Nanobody design against a Bacillaceae 2,3-phosphodiesterase domain protein

Target, the 2,3-phosphodiesterase domain protein: MELKKGQIGRLTVQKPINLWKRTKDGRLVFVRVLKPGEVYRVYGYDARFGGQYAVGGGYYVTDIDTHIRYETPSKEKLKLVNGE

Starting nanobody, numbered sequentially along the chain: QVQLQESGGGLVQPGGSLRLSCAASGTTGPIKYMGWYRQAPGKERELVASIFNGGYTGYAESVEGRFTISRDNVKNTLYLQMNSLKPEDTAMYYCRDEVRGSWGQGTQVTVSS

Co-folded model of the target and the binder:
């Protein structure tokens, strides 16, 4: 997956998990259930809602560690160069 | 291993109110992420409301402004206050531990036209 401007990481869905959209006044509205294997670029993290990853466009995925895998580019870069 | 038991369903007229309860047991701490779902005959089970760690909430668009999810961490009980009920709210209502995927047995809500 190619990095995009402002991206801080990548999220892979491992178990079904809800996708949320924030309204302009900050409320959460349900969008749909994400399926295992879906991959999203992550642009930020918001701790206020019990922890959520911002996946762009005003959409959020809750930080449930059993349901998602979060990775950063520096971790992937280190794996690619075989560490030291 | 968590056990969930819903209650508070019943028959109500359009425009009426009900409060559902979901008692949780078999856990050693607060359940961080819980939700209410509903299923009408012939339809798929759908999300109604969720409550997150820290007390933040989210709703399906169809119930926002009418339903309120809340939690009592001391009693380990999840609530759904349903106001301005409509016939389309008729369904079996289930609570869910979103982390473990556990479901309650359900409580029937019927809004008569």
């Amino acid at each position: 997956m190619e990095l995009k401007k402002g991206q801080i990481g990548r999220l892979t869905v491992q178990k079904p998990i809800n996708l949320w959209k924030r309204t302009k006044d900050g409320r959460l509205v349900f969008v749909r259930v994400l399926k295992p294997g879906e991959v999203y670029r992550v642009y930020g993290y918001d701790a206020r809602f019990g922890g959520q990853y911002a996946v762009g466009g005003g959409y959020y995925v809750t930080d449930i560690d059993t349901h998602i895998r979060y990775e950063t580019p520096s971790k992937e870069k280190l794996k690619l160069v075989n560490g030291e | 291993q968590v056990q969930l038991q819903e209650s508070g369903g019943g028959l109500v007229q359009p425009g009426g109110s009900l409060r559902l309860s979901c008692a949780a047991s078999g856990t050693t701490g607060p359940i961080k992420y819980m939700g209410w779902y509903r299923q009408a005959p012939g339809k798929e089970r759908e999300l109604v409301a969720s409550i997150f760690n820290g007390g933040y909430t989210g709703y399906a668009e169809s119930v926002e402004g009418r339903f309120t999810i809340s939690r009592d961490n001391v009693k380990n009980t999840l609530y759904l206050q349903m106001n301005s009920l409509k016939p389309e709210d008729t369904a079996m209502y289930y609570c869910r531990d979103e982390v473990r995927g556990s479901w309650g047995q359900g409580t029937q809500v019927t809004v008569s036209s």

All structures and binding effects described here were computed, and none was measured in the laboratory.

Round 1. The binder received Tyr56Ile, Gly58Pro and Tyr59Ala, all in CDR2. Tyr56 had rested against target Arg48 and Phe49, Gly58 had grazed Trp20 and Leu28, and Tyr59 had formed backbone hydrogen bonds with Leu28 and Phe30. Predicted affinity decreased sharply, and the starting design remained the incumbent. No reliable pose emerged. Proline restricts the backbone and may have distorted the neighbouring hydrogen bonds, although no substitution was isolated.

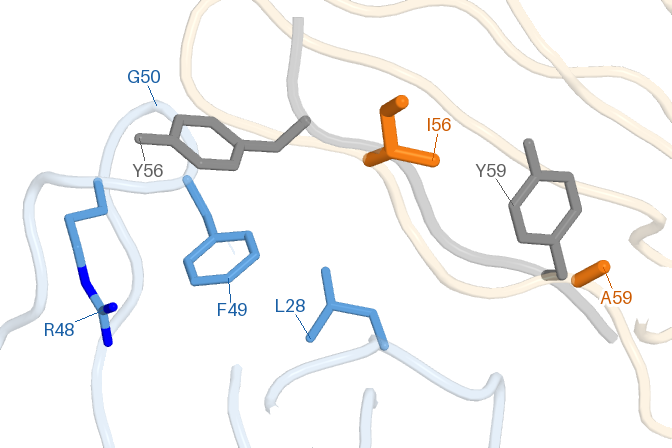
Tyr59Ala and Tyr56Ile overlaid on the earlier pose, with old side chains gray, new ones orange, and target Leu28, Arg48 and Phe49 blue. Each close-up shows one of several predicted models, with close polar atoms joined by dashes; only those that persist from model to model count as bonds in the text.

Round 2. Tyr33Asp in CDR1 was combined with Asn53Gly and Tyr56Phe. Tyr33 had packed against target Thr62, Asn53 had brushed Phe49 and Gly50, and Tyr56 had lain on Arg48 and Phe49. The set was predicted to weaken binding greatly. The complex could not be modelled with confidence; one possible cause was the exchange of a packing ring for a short, charged aspartate.

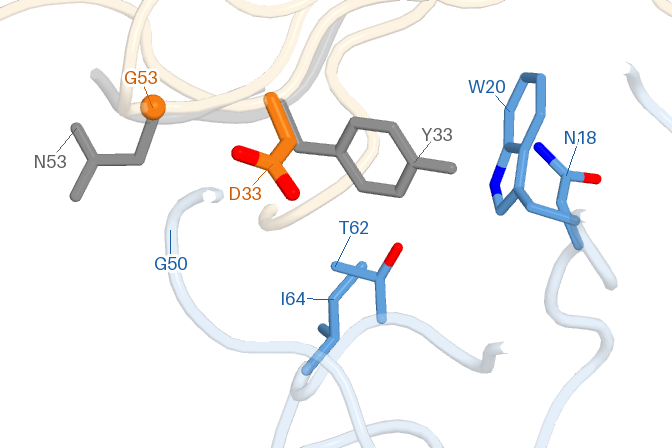
Tyr33Asp and Asn53Gly near target Gly50, Thr62 and Ile64.

Round 3. Phe52Ala, Thr57Tyr and Tyr59Asn altered CDR2. Phe52 had sat among target Trp20, Leu28, Phe49 and Thr62, while Thr57 had just reached Leu28 and Tyr59 had paired with the target backbone. Predicted affinity fell steeply, leaving no dependable pose. Alanine would leave much of that largely hydrophobic patch uncovered, which may have contributed.

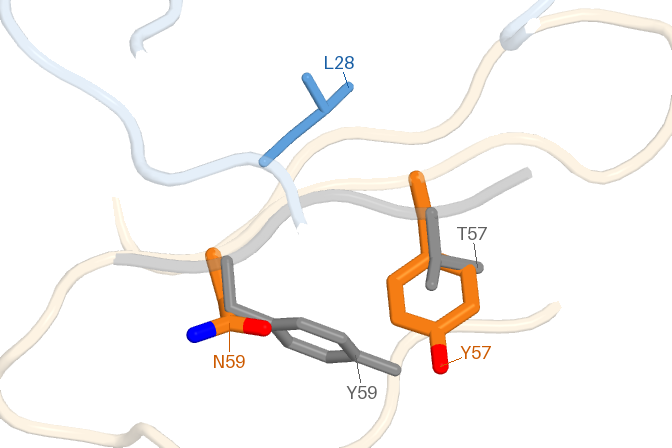
Tyr59Asn and Thr57Tyr beside target Leu28.

Round 4. Tyr56Gly removed the ring lying on target Arg48 and Phe49, and Gly101Asp changed a CDR3 residue with no stable target contact. Predicted affinity increased, and this variant became the incumbent. Gly56 only skimmed Phe49, while Asp101 formed a salt bridge with target Lys15 and a hydrogen bond to His67. The Tyr56 packing was thus dispensable in this pair. The gain could have come from the new polar contacts, from glycine's backbone freedom, or from both.

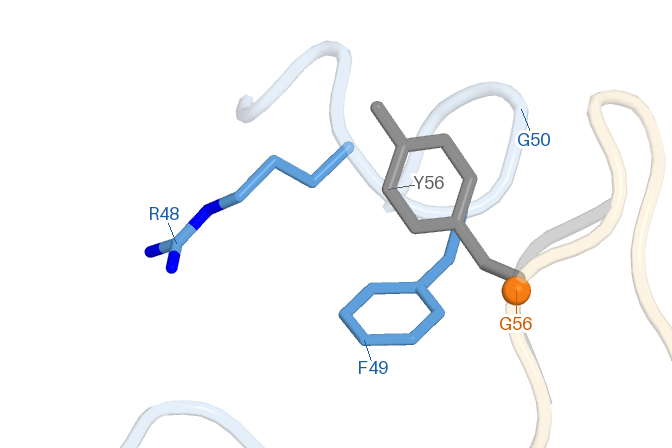
Tyr56Gly beside target Arg48, Phe49 and Gly50.

Round 5. Thr28Ser, Tyr33His and Val99Pro came together. In the incumbent, Thr28 had made no lasting target contact, Tyr33 had packed against target Thr62 and Ile64, and Val99 against Ile64. The combination was predicted to strengthen binding and was carried forward as the incumbent. Ser28 also lacked steady contacts, His33 kept both packing partners, and Pro99 lightly touched Ile64, Thr66 and His67. Asp101 lost its hydrogen bond to His67. These contacts did not explain the gain, though proline may have steadied CDR3.

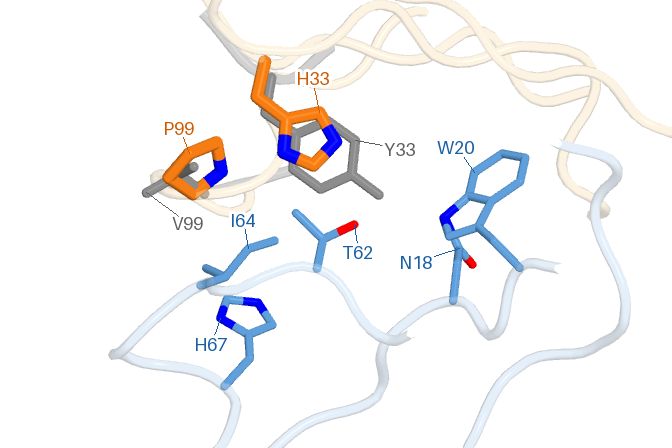
Tyr33His and Val99Pro near target Thr62, Ile64 and His67.

Round 6. The substitutions were Asn53Trp, Tyr59Val and Arg96Lys. Asn53 had shared a backbone hydrogen bond with target Gly50, Tyr59 had bonded likewise to Leu28 and Phe30, and Arg96 in CDR3 had grazed His67. Predicted affinity decreased greatly. The backbone bonds all survived, Trp53 packed against Gly50, and hydrogen bonds appeared from the Pro99 backbone to Thr66 and from Asp101 to His67. However, Lys96 had no steady partner and Phe52 lost Thr62. Disturbed packing around Phe52 may have outweighed the added bonds.

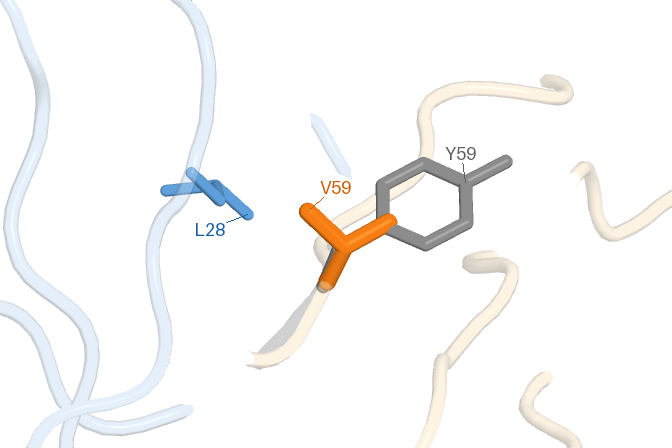
Tyr59Val beside target Leu28.

Round 7. Gly56Pro and Gly58Glu replaced two glycines, the first in light contact with target Phe49 and the second with Trp20 and Leu28. The pair was predicted to weaken binding severely, and the binder could not be placed reliably. Proline may have strained the loop, or glutamate may have crowded a hydrophobic surface with a charged group.

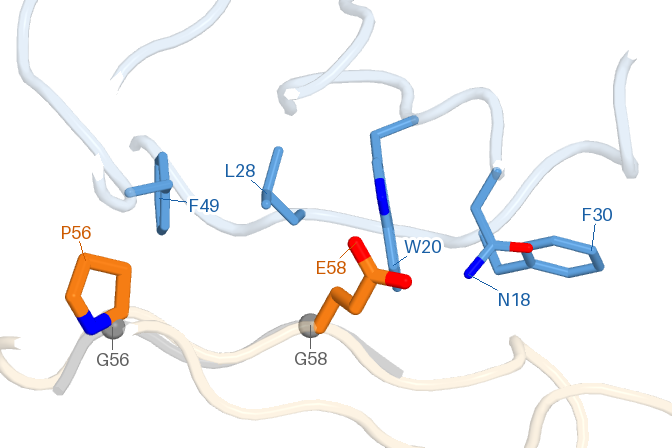
Gly58Glu and Gly56Pro overlaid on the earlier pose, near target Trp20, Leu28 and Phe49.

Round 8. Phe52Trp enlarged the ring lying among target Trp20, Leu28, Phe49 and Thr62. With it came Asn53Tyr, at the backbone bond to Gly50, and Gly56Asn, at the edge of Phe49. A large decrease in predicted affinity followed. Trp52 kept the three hydrophobic partners and hydrogen-bonded to Thr62, Asn56 packed against Phe49, and Asp101 against His67. Tyr53 had no stable contact, and His33 lost Ile64. The bulkier residues may have shifted CDR2, costing the Gly50 bond.

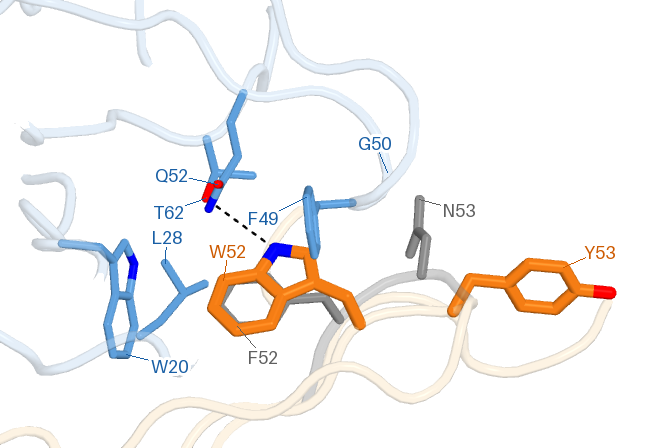
Phe52Trp and Asn53Tyr among target Trp20, Leu28, Phe49, Gly50 and Thr62.

Round 9. Phe52Val and Gly58Ala changed two residues facing target Trp20 and Leu28, where Phe52 had packed closely and Gly58 had made only slight contact. Predicted affinity dropped markedly, and no trustworthy pose was found. Valine probably could not span the patch covered by the ring, and even a methyl group at position 58 may have lacked room.

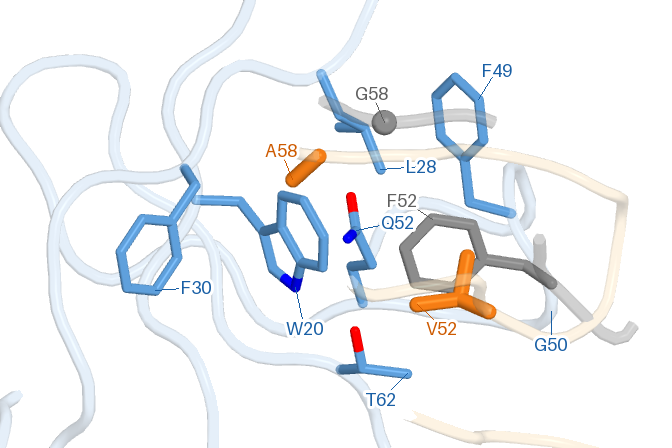
Phe52Val and Gly58Ala near target Trp20, Leu28, Phe30 and Phe49.

Round 10. Gly56Leu added a side chain where the binder had skimmed target Phe49, and Tyr59His changed the residue paired with the Leu28 and Phe30 backbone. The variant was predicted to weaken binding, so the incumbent stood. His59 retained the pairing, and Leu56 packed against Leu28 and Phe49. Asn53 gained packing on Phe49 but lost its bond to Gly50, and His33 lost Ile64. As in round 8, extra contact with Phe49 seemed to come at the expense of contacts elsewhere.

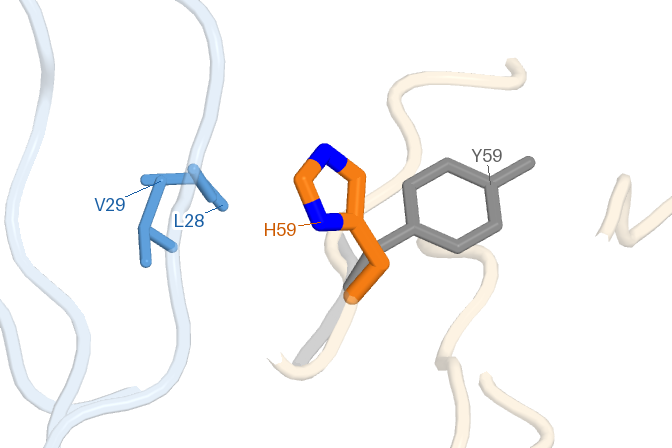
Tyr59His beside target Leu28 and Val29.

Round 11. Phe52Leu, Asn53Gln and Arg96Pro were tried together. Phe52 had covered the patch around target Trp20, Asn53 had bonded to the Gly50 backbone, and Arg96 had lightly met His67. Predicted affinity decreased substantially, with no credible pose. Leucine lacks a flat aromatic face, but proline could equally have disrupted the base of CDR3.

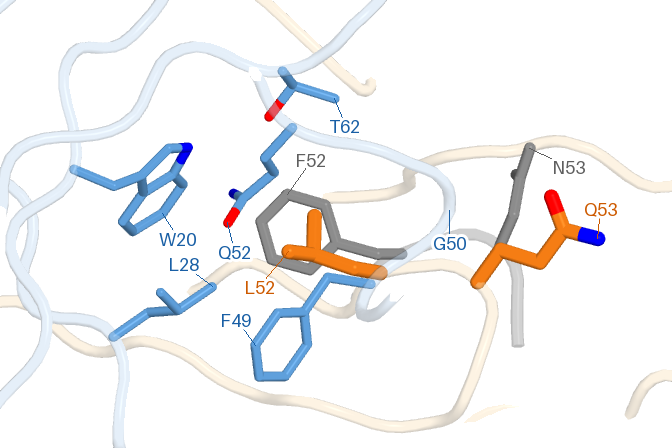
Phe52Leu and Asn53Gln near target Trp20, Phe49, Gly50 and Thr62.

Round 12. Met34Trp and Pro99Leu accompanied Phe52Leu on the Trp20 patch. Met34 in CDR1 had had no steady target partner, and Pro99 had brushed target Ile64, Thr66 and His67. These were predicted to weaken binding greatly, and the pose became uncertain. Position 34 usually points into a nanobody's core, so tryptophan may have disturbed the fold on top of any loss at position 52.

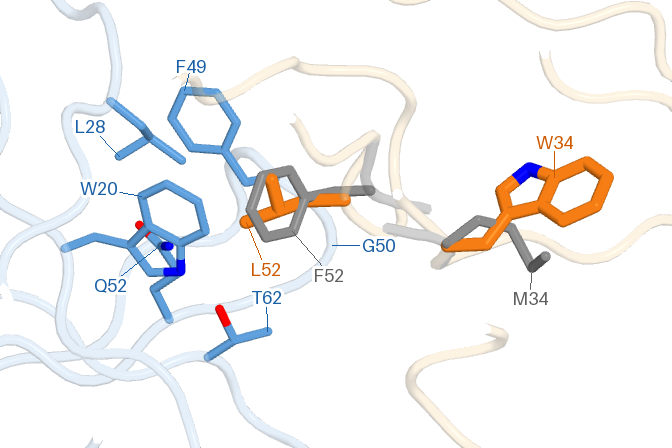
Phe52Leu and Met34Trp, with target Trp20, Leu28, Phe49 and Thr62.

Round 13. Phe52Arg, Gly56Ala and Gly58Arg changed the ring and the two glycines that together had faced target Trp20, Leu28 and Phe49. Predicted affinity fell far below the incumbent's. No reliable complex emerged, plausibly because two long, charged side chains were costly to bury against hydrophobic residues.

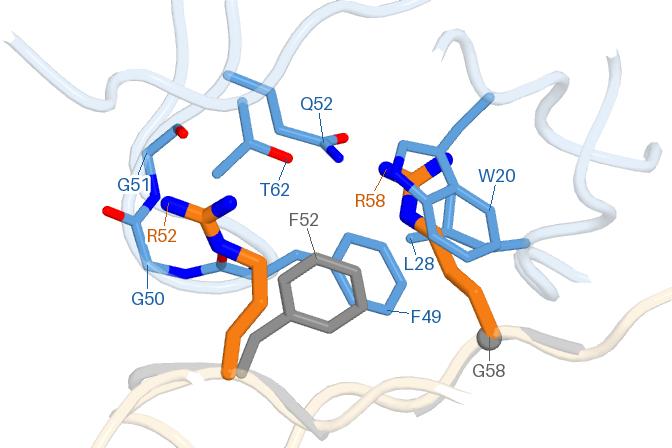
Phe52Arg and Gly58Arg overlaid on the earlier pose, near target Trp20, Leu28 and Phe49.

Round 14. Phe52Leu, again on the Trp20 patch, was joined by Gly56Ser and Glu98Asp. Gly56 had grazed target Phe49, and Glu98 in CDR3 had grazed Asn18, Ile64 and His67. The result was a steep decrease in predicted affinity and an unresolved pose. Since the other two substitutions were modest changes at light contacts, loss of the ring was the likeliest cause.

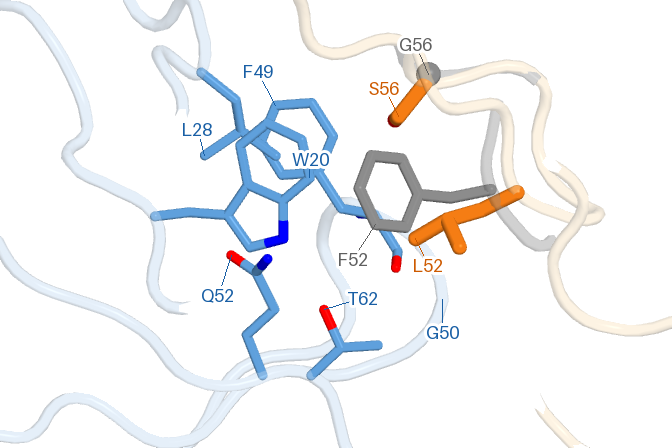
Phe52Leu and Gly56Ser overlaid on the earlier pose, near target Trp20, Leu28 and Phe49.

Round 15. Phe52Tyr added a hydroxyl to the ring on the Trp20 patch, Gly58Met added bulk at a light contact with target Trp20 and Leu28, and Tyr59Ile changed the backbone-paired residue. Together they were predicted to weaken binding severely. With no dependable pose, the cause stayed open: the hydroxyl may have fitted poorly, or methionine may have held the two backbones apart.

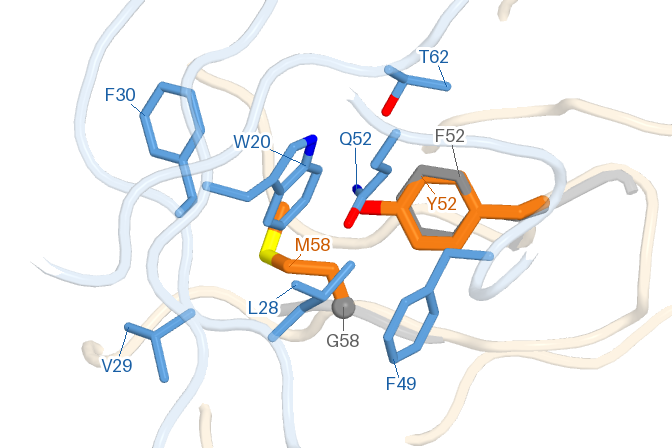
Phe52Tyr and Gly58Met overlaid on the earlier pose, near target Trp20, Leu28 and Phe30.

Round 16. Ser50Lys, Phe52Met and Tyr59Trp were combined in CDR2. Ser50 and Phe52 had both packed against target Trp20, and Tyr59 had bonded to Leu28 and Phe30. Predicted affinity decreased sharply, and the binder found no convincing placement. Lysine may have been too long for the space beside Trp20, and flexible methionine a poor substitute for a ring.

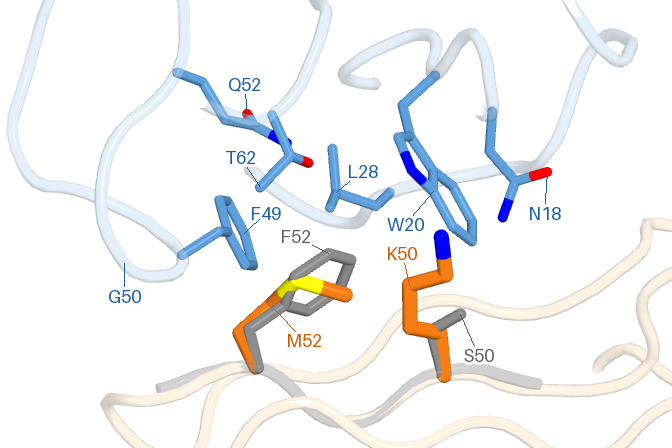
Phe52Met and Ser50Lys overlaid on the earlier pose, near target Asn18, Trp20 and Phe49.

Round 17. Ser50Arg, Thr57Tyr and Gly58Ala enlarged three residues. Ser50 had rested on target Trp20, Thr57 had brushed Leu28 and Phe49, and Gly58 had brushed Trp20 and Leu28. The trio was predicted to weaken binding greatly and gave no reliable pose. Because Phe52 was intact, crowding around it may have been enough to upset the interface.

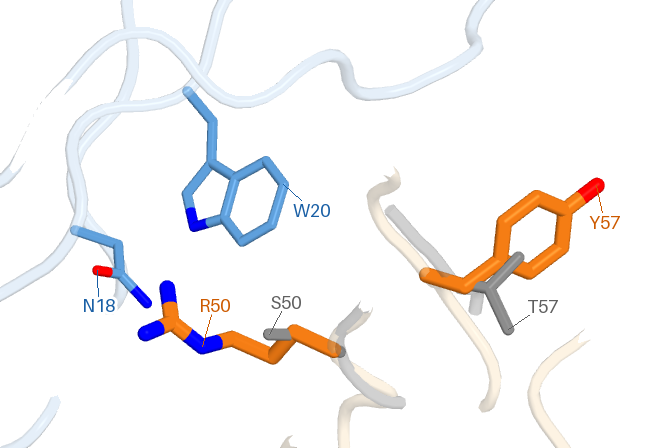
Thr57Tyr and Ser50Arg overlaid on the earlier pose, with target Asn18 and Trp20.

Round 18. Ser50Trp and Phe52Leu replaced two residues that had packed against target Trp20. Predicted affinity fell heavily, and the complex could not be modelled with assurance. A new ring at position 50 did not make up for the one removed at 52, perhaps because only a small side chain fitted there.

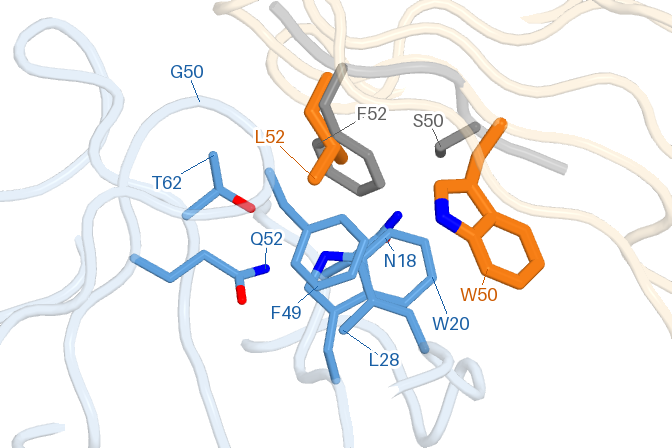
Phe52Leu and Ser50Trp near target Asn18, Trp20, Leu28 and Phe49.

Round 19. Phe52Ser removed the ring from the Trp20 patch, and Pro99Val restored the starting residue where proline had skimmed target Ile64, Thr66 and His67. Predicted affinity decreased greatly, with no credible pose. Valine had been compatible with the interface earlier, which pointed to the small, polar serine as the probable cause.

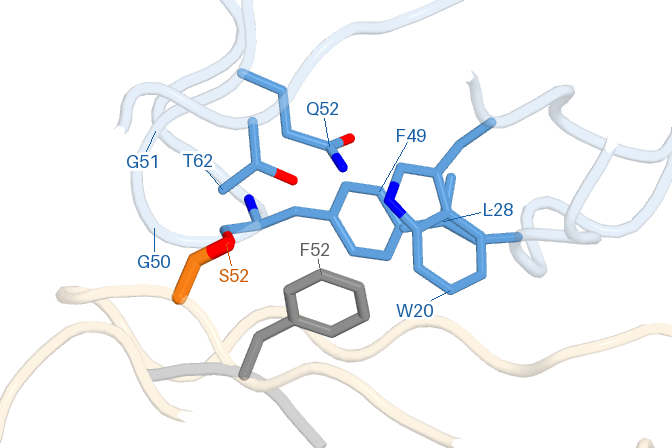
Phe52Ser among target Trp20, Leu28, Phe49 and Thr62.

The best design was the round 5 incumbent, carrying Thr28Ser, Tyr33His, Tyr56Gly, Val99Pro and Gly101Asp. Its interface was modelled with confidence, and its predicted affinity was far higher than that of the starting design.

Final sequence: QVQLQESGGGLVQPGGSLRLSCAASGTSGPIKHMGWYRQAPGKERELVASIFNGGGTGYAESVEGRFTISRDNVKNTLYLQMNSLKPEDTAMYYCRDEPRDSWGQGTQVTVSS

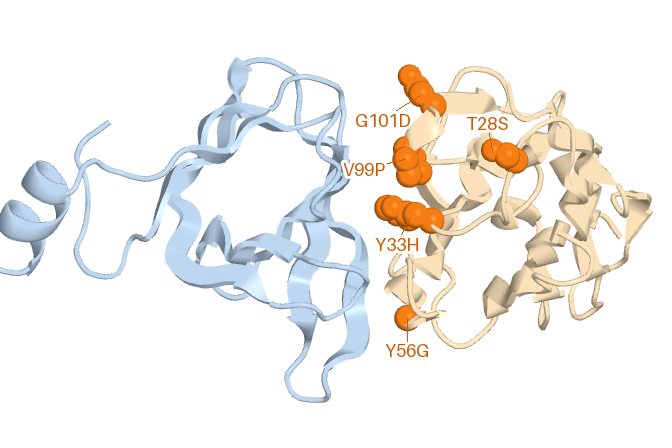
The whole final complex, with the target pale blue, the binder pale orange and the side chains that differ from the start as orange spheres.

The predictions favored a binder that covered the target's Trp20, Leu28, Phe49 and Thr62 with Phe52, supported by a small Ser50 against Trp20 and the hydrophobic framework residue Leu47 against Trp20 and Phe30. Backbone hydrogen bonds ran from binder Tyr59 to target Leu28 and Phe30, and from Asn53 to Gly50. Around these, the His33 ring packed against target Thr62 and Ile64, framework Tyr37 hydrogen-bonded to Asn18, and the binder's acidic Glu64 paired with target Arg27. Gly56, Pro99 and Asp101 belonged to favored combinations, although the Asp101 salt bridge seen in round 4 was not among the main contacts of the final model.

The predictions disfavored every variant that replaced Phe52, enlarged Ser50 or gave Gly58 a side chain. They also disfavored those that changed Asn53 or Tyr59, even when the backbone bonds survived. None of these substitutions was made alone, so their individual costs remained uncertain. Overall, the models favored phenylalanine on the hydrophobic patch, small residues around it and intact backbone pairing over added bulk or charge in CDR2.